The target was a DUF1904 domain-containing protein from Mollicutes: MPIIKFSGLEKEQVNQFSKNIQTIAELVKADPKNIFVIWENSEVFVTEPSTKPIYVTVEWMARPDKEQLLADFIVDYFKDYSQKVWVFFTDVNSKLYAHRKKLG

The starting design was an 82-residue minibinder: SPPLTPEQRALVARLRALVAATNFRIAREYGEDEDPFMSGLLEEARRRGIVREGSPAEPFVRNVLLDLSYDALKAIRAAKAQ

Structure prediction before any mutation:
């Protein structure tokens, strides 16, 4: 159940990325209806701006065996645009509520 | 990911057996969407004493059940298409 948040991109770049939700669902064995792609309207400032840095945060119920798979997919998707894609995972176990109940 | 410990492998085997024994019943009773199906599997694992709510093993059990539920729901849908 990944919530994938992007900083350092335009809204349309994130919208285009979101067309891969079904592929991501198959990659990490998740229901595509439970995947969120969020554009954070924010800039990433670095010493080398020509790298076009992308900062990605993923909140999910801990899937440690899937982290590399998802991170690699994201890096590969943006490889022709950015030379600096950083993906950070946050586990949200026991803190998720949906459908008027606790999901974990 | 690091290799599973013997304890983790045994737990995976119990969870595989649970899903195999109950997947069609859980799908009938809870539905075929991931969240309700997973809720049903997790409640069954708790009922059988495979995991306790709030225990340190629960995140690992949930992660294993997520993989197994994905595979089980895919198989159930394929069986219904026949």
């Amino acid at each position: 159940m990944p919530i994938i948040k992007f900083s350092g991109l335009e809204k349309e770049q994130v919208n285009q990325f979101s067309k891969n939700i079904q592929t991501i669902a198959e990659l990490v064995k998740a229901d595509p209806k439970n995947i969120f792609v969020i554009w954070e309207n924010s800039e990433v400032f670095v010493t080398e701006p020509s790298t076009k840095p992308i900062y990605v945060t993923v909140e999910w119920m801990a899937r440690p065996d899937k982290e590399q798979l998802l991170a690699d997919f994201i890096v590969d998707y943006f490889k022709d645009y950015s030379q600096k894609v950083w993906v950070f995972f946050t586990d949200v176990n026991s803190k998720l509520y949906a459908h008027r109940k606790k999901l974990g | 990911s690091p290799p599973l410990t013997p304890e983790q492998r045994a737990l995976v085997a119990r969870l595989r057996a649970l899903v195999a024994a109950t997947n069609f019943r859980i799908a009938r009773e809870y539905g075929e969407d991931e969240d309700p199906f997973m809720s049903g599997l997790l409640e069954e694992a708790r009922r059988r004493g495979i995991v306790r709510e709030g225990s340190p093993a629960e995140p690992f059990v949930r992660n294993v059940l997520l993989d197994l539920s994905y595979d089980a729901l895919k198989a159930i849908r394929a069986a219904k298409a026949q």

The binder's third helix lay against target Lys29, Ala30 and the stretch from Met61 to Lys66, offering acidic side chains to a largely basic surface. The start of its second helix and the preceding loop met target Asp31, Lys33, Asn34 and Leu103. All structures and outcomes here are computed predictions, untested by experiment. Each candidate was made from, and compared with, the best sequence so far, called the working design.

## Candidate 1

Binder asparagine 63, which hydrogen-bonded to target Arg63 and Asp65 from the third helix, was changed to tyrosine. Upon this replacement, the complex was predicted to form less readily. No reliable pose emerged, but the ring was probably too bulky to reproduce those bonds.

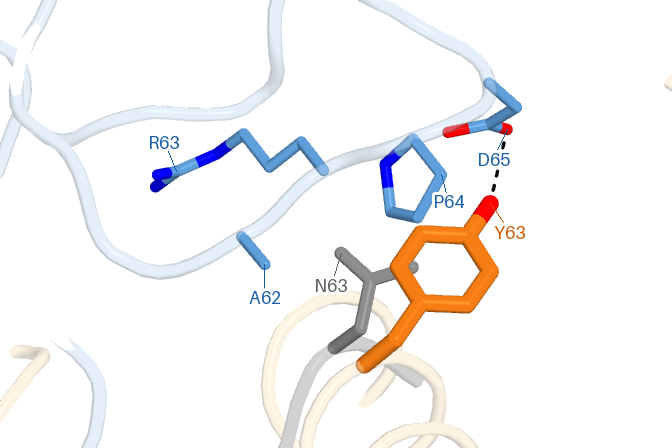
Asparagine 63 (gray) to tyrosine (orange), with target Ala62, Arg63, Pro64 and Asp65 in blue. Only one of the repeated predictions is pictured each time, with dashes for its possible hydrogen bonds; the text counts only contacts that most of the models share.

## Candidate 2

The replacements were arginine 62 to glutamate and aspartate 71 to lysine. The arginine had rested on target Met61, and the aspartate had paired with target Lys29. The variant showed greatly reduced predicted binding and could not be placed with confidence. Lysine facing lysine suggests repulsion, although either change could have been responsible.

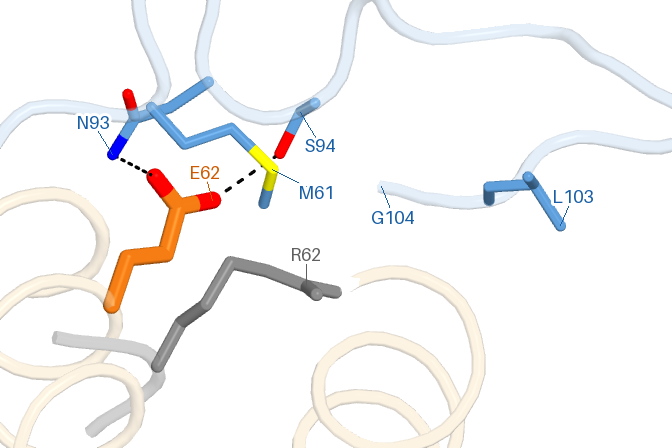
Arginine 62 to glutamate, with target Met61, Asn93 and Ser94.

## Candidate 3

Arginine 16 to leucine altered a first-helix position with no lasting target contact, while asparagine 63 to serine altered the partner of target Arg63 and Asp65. This sequence was predicted to bind more loosely. Its pose was uncertain, though serine may have been too short to reach both target residues.

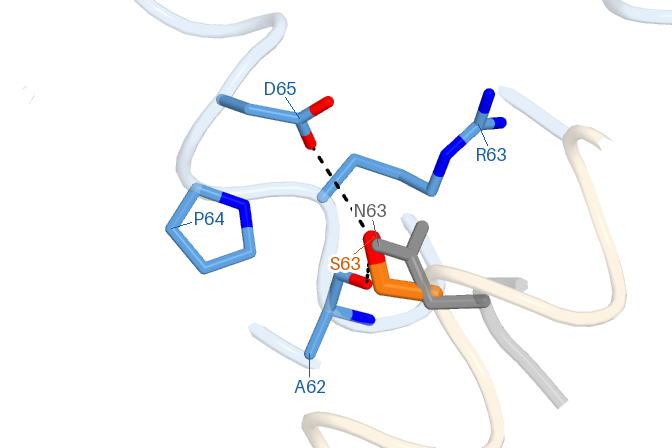
Asparagine 63 to serine, with target Arg63 and Asp65.

## Candidate 4

Binder proline 36, in the second helix and without a consistent target partner, became aspartate. This appeared to have essentially no effect on predicted binding, and the working design was kept. The aspartate formed a salt bridge with target Lys101, whose benefit may have been offset by the cost of shedding water.

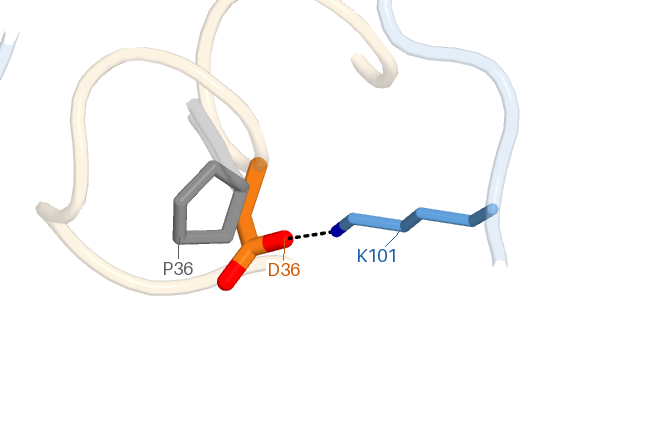
Proline 36 to aspartate, with target Lys101.

## Candidate 5

Binder tyrosine 70, which lay against target Lys29 and Ala30 from the third helix, became leucine. The modelled complex formed far less readily and had no dependable pose. Leucine is hydrophobic, but perhaps could not cover this patch as a flat ring did.

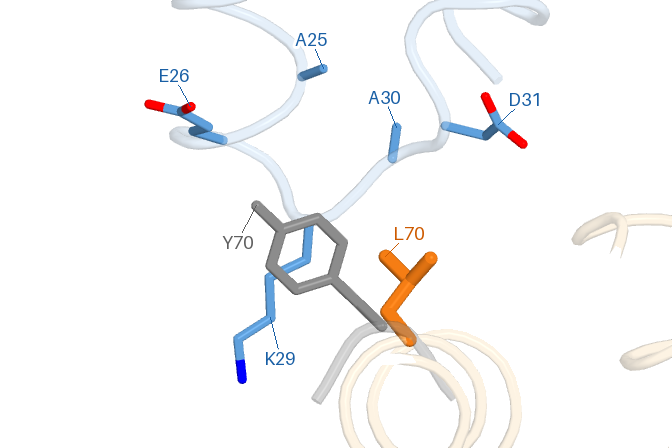
Tyrosine 70 to leucine, with target Lys29, Ala30 and Asp31.

## Candidate 6

Aspartate 35 to serine came with proline 59 to serine. The aspartate had hydrogen-bonded to target Asn34 and touched Leu103, while the proline only grazed target Asn93. The variant showed reduced predicted binding, with no clear placement. Losing the aspartate's contacts is a plausible cause, but neither change was tried alone.

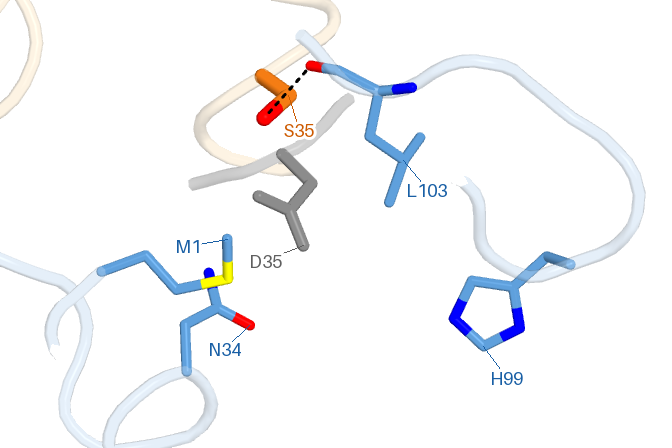
Aspartate 35 to serine, with target Met1, Asn34, His99 and Leu103.

## Candidate 7

Tyrosine 70 to aspartate exchanged the ring over target Lys29 and Ala30 for a short acid. This sequence was predicted to bind far more loosely, and its pose was unresolved. A possible charge pair with the lysine apparently could not replace the ring's packing.

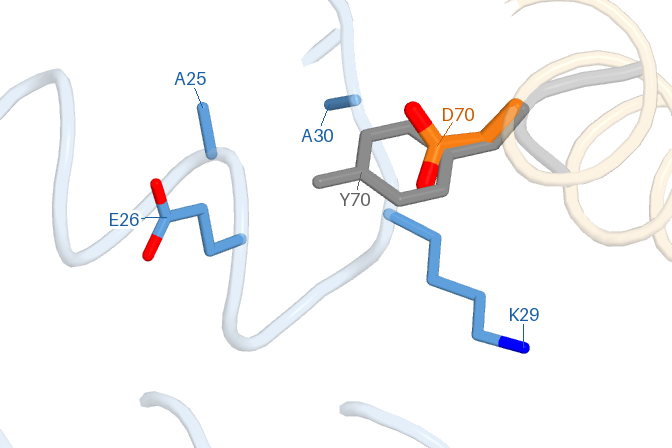
Tyrosine 70 to aspartate, laid onto the working design's pose, with target Glu26, Lys29 and Ala30.

## Candidate 8

Asparagine 63 to serine was now made alone, opposite target Arg63 and Asp65. It appeared to impair modelled binding, again leaving no trustworthy pose. Serine was therefore harmful without the change at binder position 16. With both larger and smaller residues faring worse, asparagine's reach and amide group seemed well matched here.

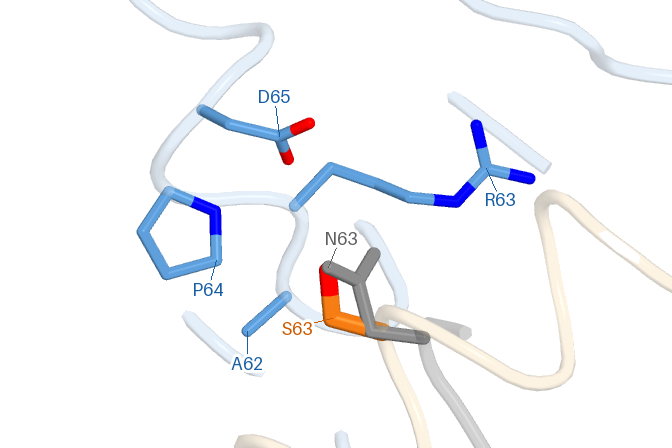
Asparagine 63 to serine, with target Ala62 through Asp65.

## Candidate 9

Binder leucine 66, in the third helix against target Arg63, became phenylalanine. Upon this replacement, the complex was predicted to form more readily, and the candidate became the working design. The ring kept the Arg63 contact and also reached target Met61, probably filling space that leucine had left open.

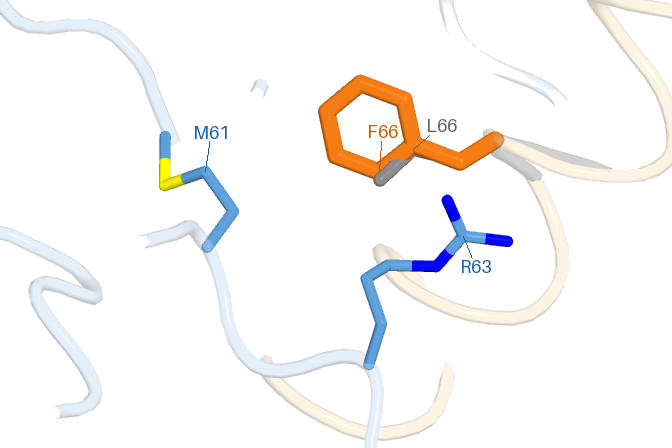
Leucine 66 to phenylalanine, with target Met61 and Arg63.

## Candidate 10

Glutamate 34 to glutamine accompanied phenylalanine 66 to tyrosine. The glutamate, in the second helix, had hydrogen-bonded to target Asn34 and the Asp31 backbone, while the ring lay on target Met61 and Arg63. The variant showed improved predicted binding, and both replacements were carried forward.

Binder Gln34 hydrogen-bonded to the target backbone at Lys29 and Asp31, Tyr66 added a bond to the backbone of target Met1, and both touched target Ala30. Nearby, binder Asp33 traded its salt bridge with target Lys33 for a hydrogen bond to Asn34, and binder Asp35 and Pro36 met target Met1 and Leu103, respectively. The gain could reflect the new backbone bonds, less negative charge beside target Asp31, or both.

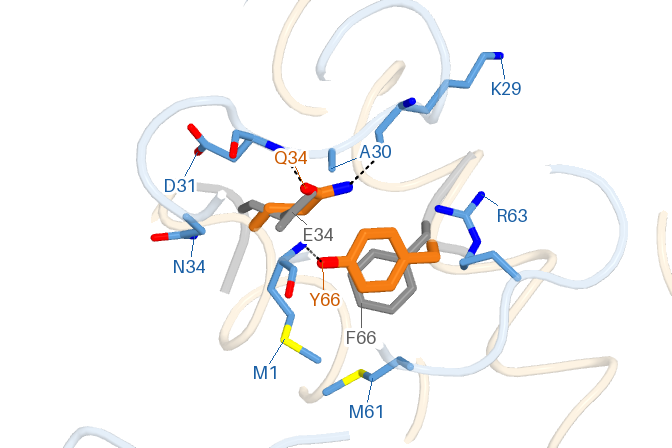
Glutamate 34 to glutamine and phenylalanine 66 to tyrosine, with target Met1, Lys29, Ala30, Asp31 and Met61.

## Candidate 11

Leucine 42 to phenylalanine was paired with aspartate 67 to threonine. The leucine had brushed target Gly104, and the aspartate had formed salt bridges with target Arg63 and Lys66. This sequence was predicted to bind much more loosely. Binder Thr67 still touched target Lys29 and hydrogen-bonded to Arg63, but the salt bridges were gone. Binder Phe42 found no stable partner, and Ser39 lost its bond to target Gly104. Lost charge pairing likely mattered, though the larger ring may have contributed.

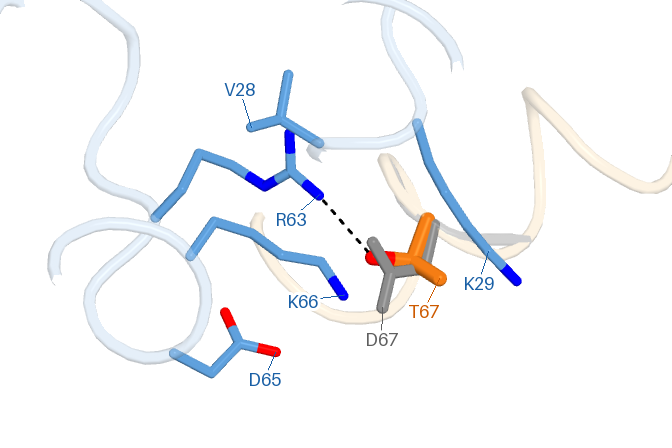
Aspartate 67 to threonine, with target Lys29, Arg63, Asp65 and Lys66.

## Candidate 12

Glutamate 32 to tyrosine changed a loop residue with no regular target contact, and arginine 46 to asparagine changed one that skimmed target Gly104. Together they appeared to impair predicted binding. Neither new residue engaged the target. Binder Met38 and Arg62 lost packing against target Met61, as did binder Asn63 against target Arg63, hinting at an indirect effect that the local contacts did not explain.

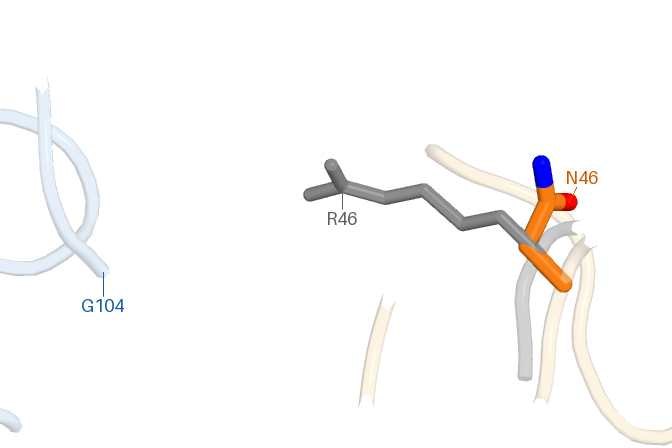
Arginine 46 to asparagine, with target Gly104.

## Candidate 13

Phenylalanine 24 to tyrosine came with proline 36 to valine. The first-helix phenylalanine had no persistent target contact, while the proline now rested on target His99 and Leu103. With these replacements, the modelled complex formed more readily, and both entered the working design. Valine touched the same residues and tyrosine gained none, so the contacts left the improvement unexplained.

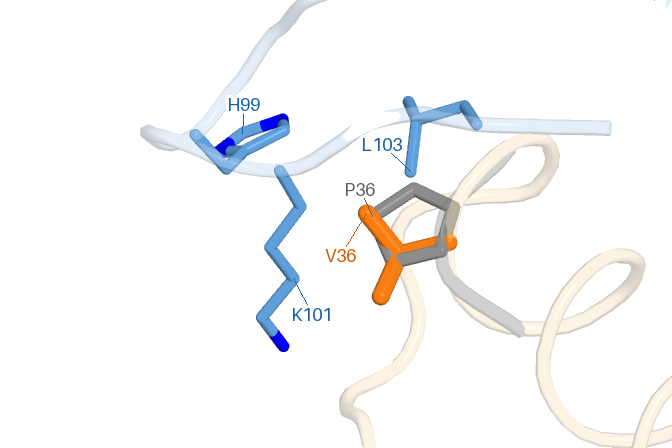
Proline 36 to valine, with target His99, Lys101 and Leu103.

## Candidate 14

The replacements were glutamine 34 to methionine and tyrosine 70 to glycine. The glutamine had bonded to the target backbone at Lys29 and Asp31, and the tyrosine had covered target Lys29 and Ala30. The variant showed sharply reduced predicted binding. Methionine kept the packing without the hydrogen bonds, glycine made no lasting contact, and binder Asp71 lost its salt bridge to target Lys29. Either replacement could have been costly, and glycine may also have loosened the helix.

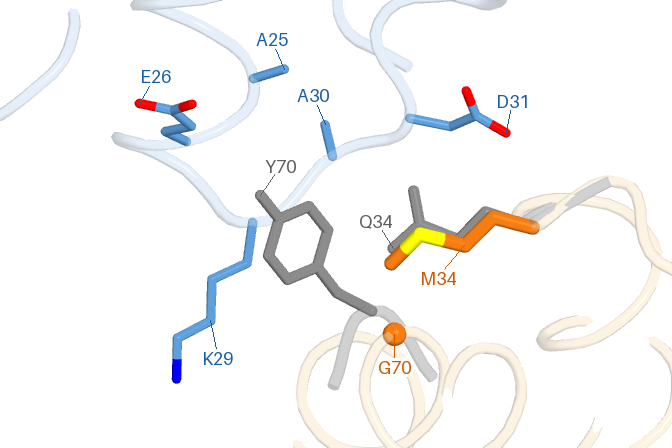
Glutamine 34 to methionine and tyrosine 70 to glycine, with target Lys29, Ala30 and Asp31.

## Candidate 15

Asparagine 63 to aspartate and aspartate 67 to arginine altered the binder's hydrogen bonds and salt bridges to target Arg63, Asp65 and Lys66. This sequence was predicted to bind far more loosely, with no convincing pose. Both changes risked repulsion, setting an acid near target Asp65 and a base near target Arg63 and Lys66.

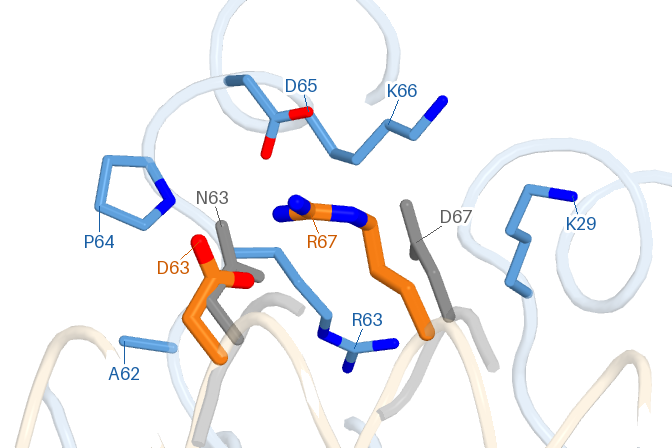
Asparagine 63 to aspartate and aspartate 67 to arginine, with target Lys29, Arg63, Asp65 and Lys66.

## Candidate 16

Binder tyrosine 66, bonded to the target Met1 backbone and nestled among Ala30, Met61 and Arg63, became tryptophan. This appeared to impair computed binding. Tryptophan retained target Met61 and Arg63 but lost Met1 and Ala30, suggesting that tyrosine's shape and hydroxyl counted for more than ring size.

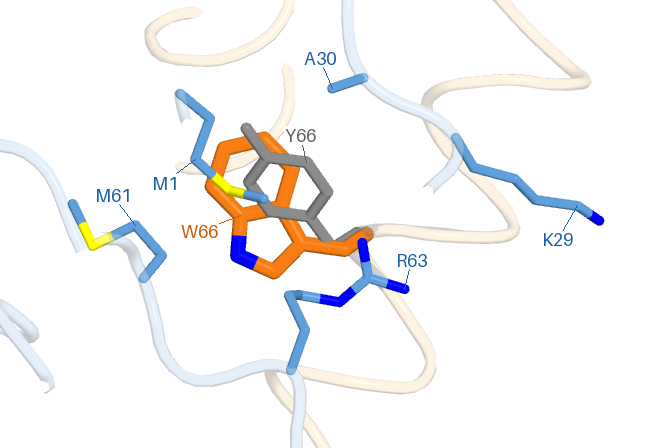
Tyrosine 66 to tryptophan, with target Met1, Ala30, Met61 and Arg63.

## Candidate 17

Leucine 42 to threonine and aspartate 71 to tyrosine changed residues that, respectively, leaned on target Gly104 and paired with target Lys29. The complex was then predicted to form less readily. Threonine hardly reached Gly104, and tyrosine lay against Lys29 without balancing its charge. Either loss could account for the decline.

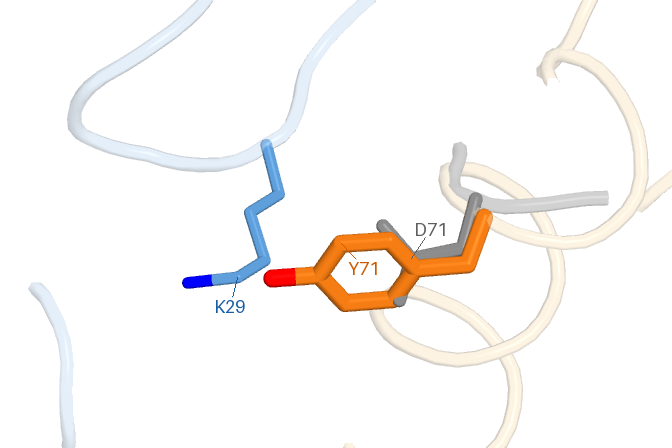
Aspartate 71 to tyrosine, with target Lys29.

## Candidate 18

Binder aspartate 33, a loop residue hydrogen-bonded to target Asn34, became glutamate. The variant showed reduced predicted binding. The bond survived, but the longer side chain brought its charge near target Asp31, probably causing repulsion.

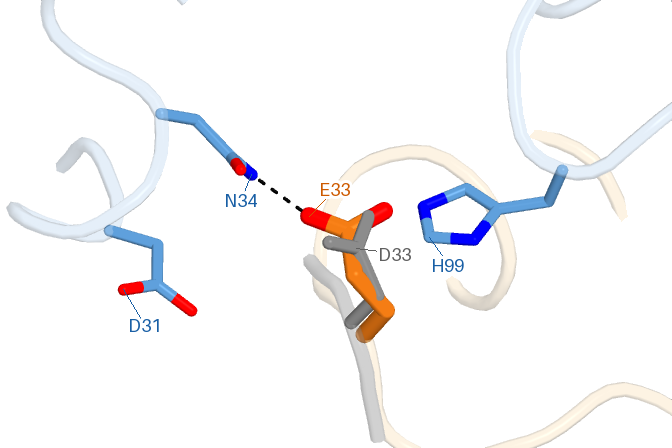
Aspartate 33 to glutamate, with target Asp31, Asn34 and His99.

## The resulting design

Candidate 13 was the best overall, with a confidently modelled interface and much better predicted binding than the start. It carried phenylalanine 24 to tyrosine, glutamate 34 to glutamine, proline 36 to valine and leucine 66 to tyrosine.

Its sequence was: SPPLTPEQRALVARLRALVAATNYRIAREYGEDQDVFMSGLLEEARRRGIVREGSPAEPFVRNVLYDLSYDALKAIRAAKAQ

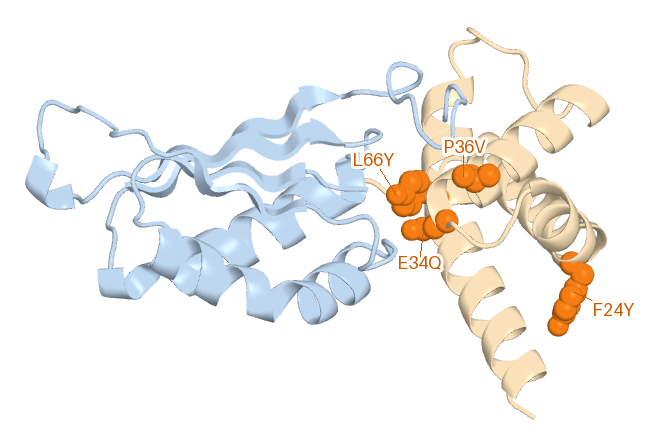
The final complex, with the target pale blue, the binder pale orange and side chains that differ from the start as orange spheres.

The predictions favored a third helix combining aromatic packing with matched polar groups. Binder Tyr66 fitted among target Ala30, Met61 and Arg63 while bonding to the Met1 backbone, and binder Tyr70 covered target Lys29 and Ala30. Around them, the preferred residues were asparagine at 63 for target Arg63 and Asp65, and acids at 67 and 71 for target Arg63, Lys66 and Lys29. In the second helix, the favored design had a neutral amide at 34, aspartate at 35 and nonpolar side chains at 36 and 42. Support for the acids and the second-helix choices came from paired replacements and was less certain.

The predictions argued against losing the ring at binder position 70, using tryptophan at 66, resizing the residue at 63, lengthening the acid at 33, or presenting positive charge to the target's basic surface.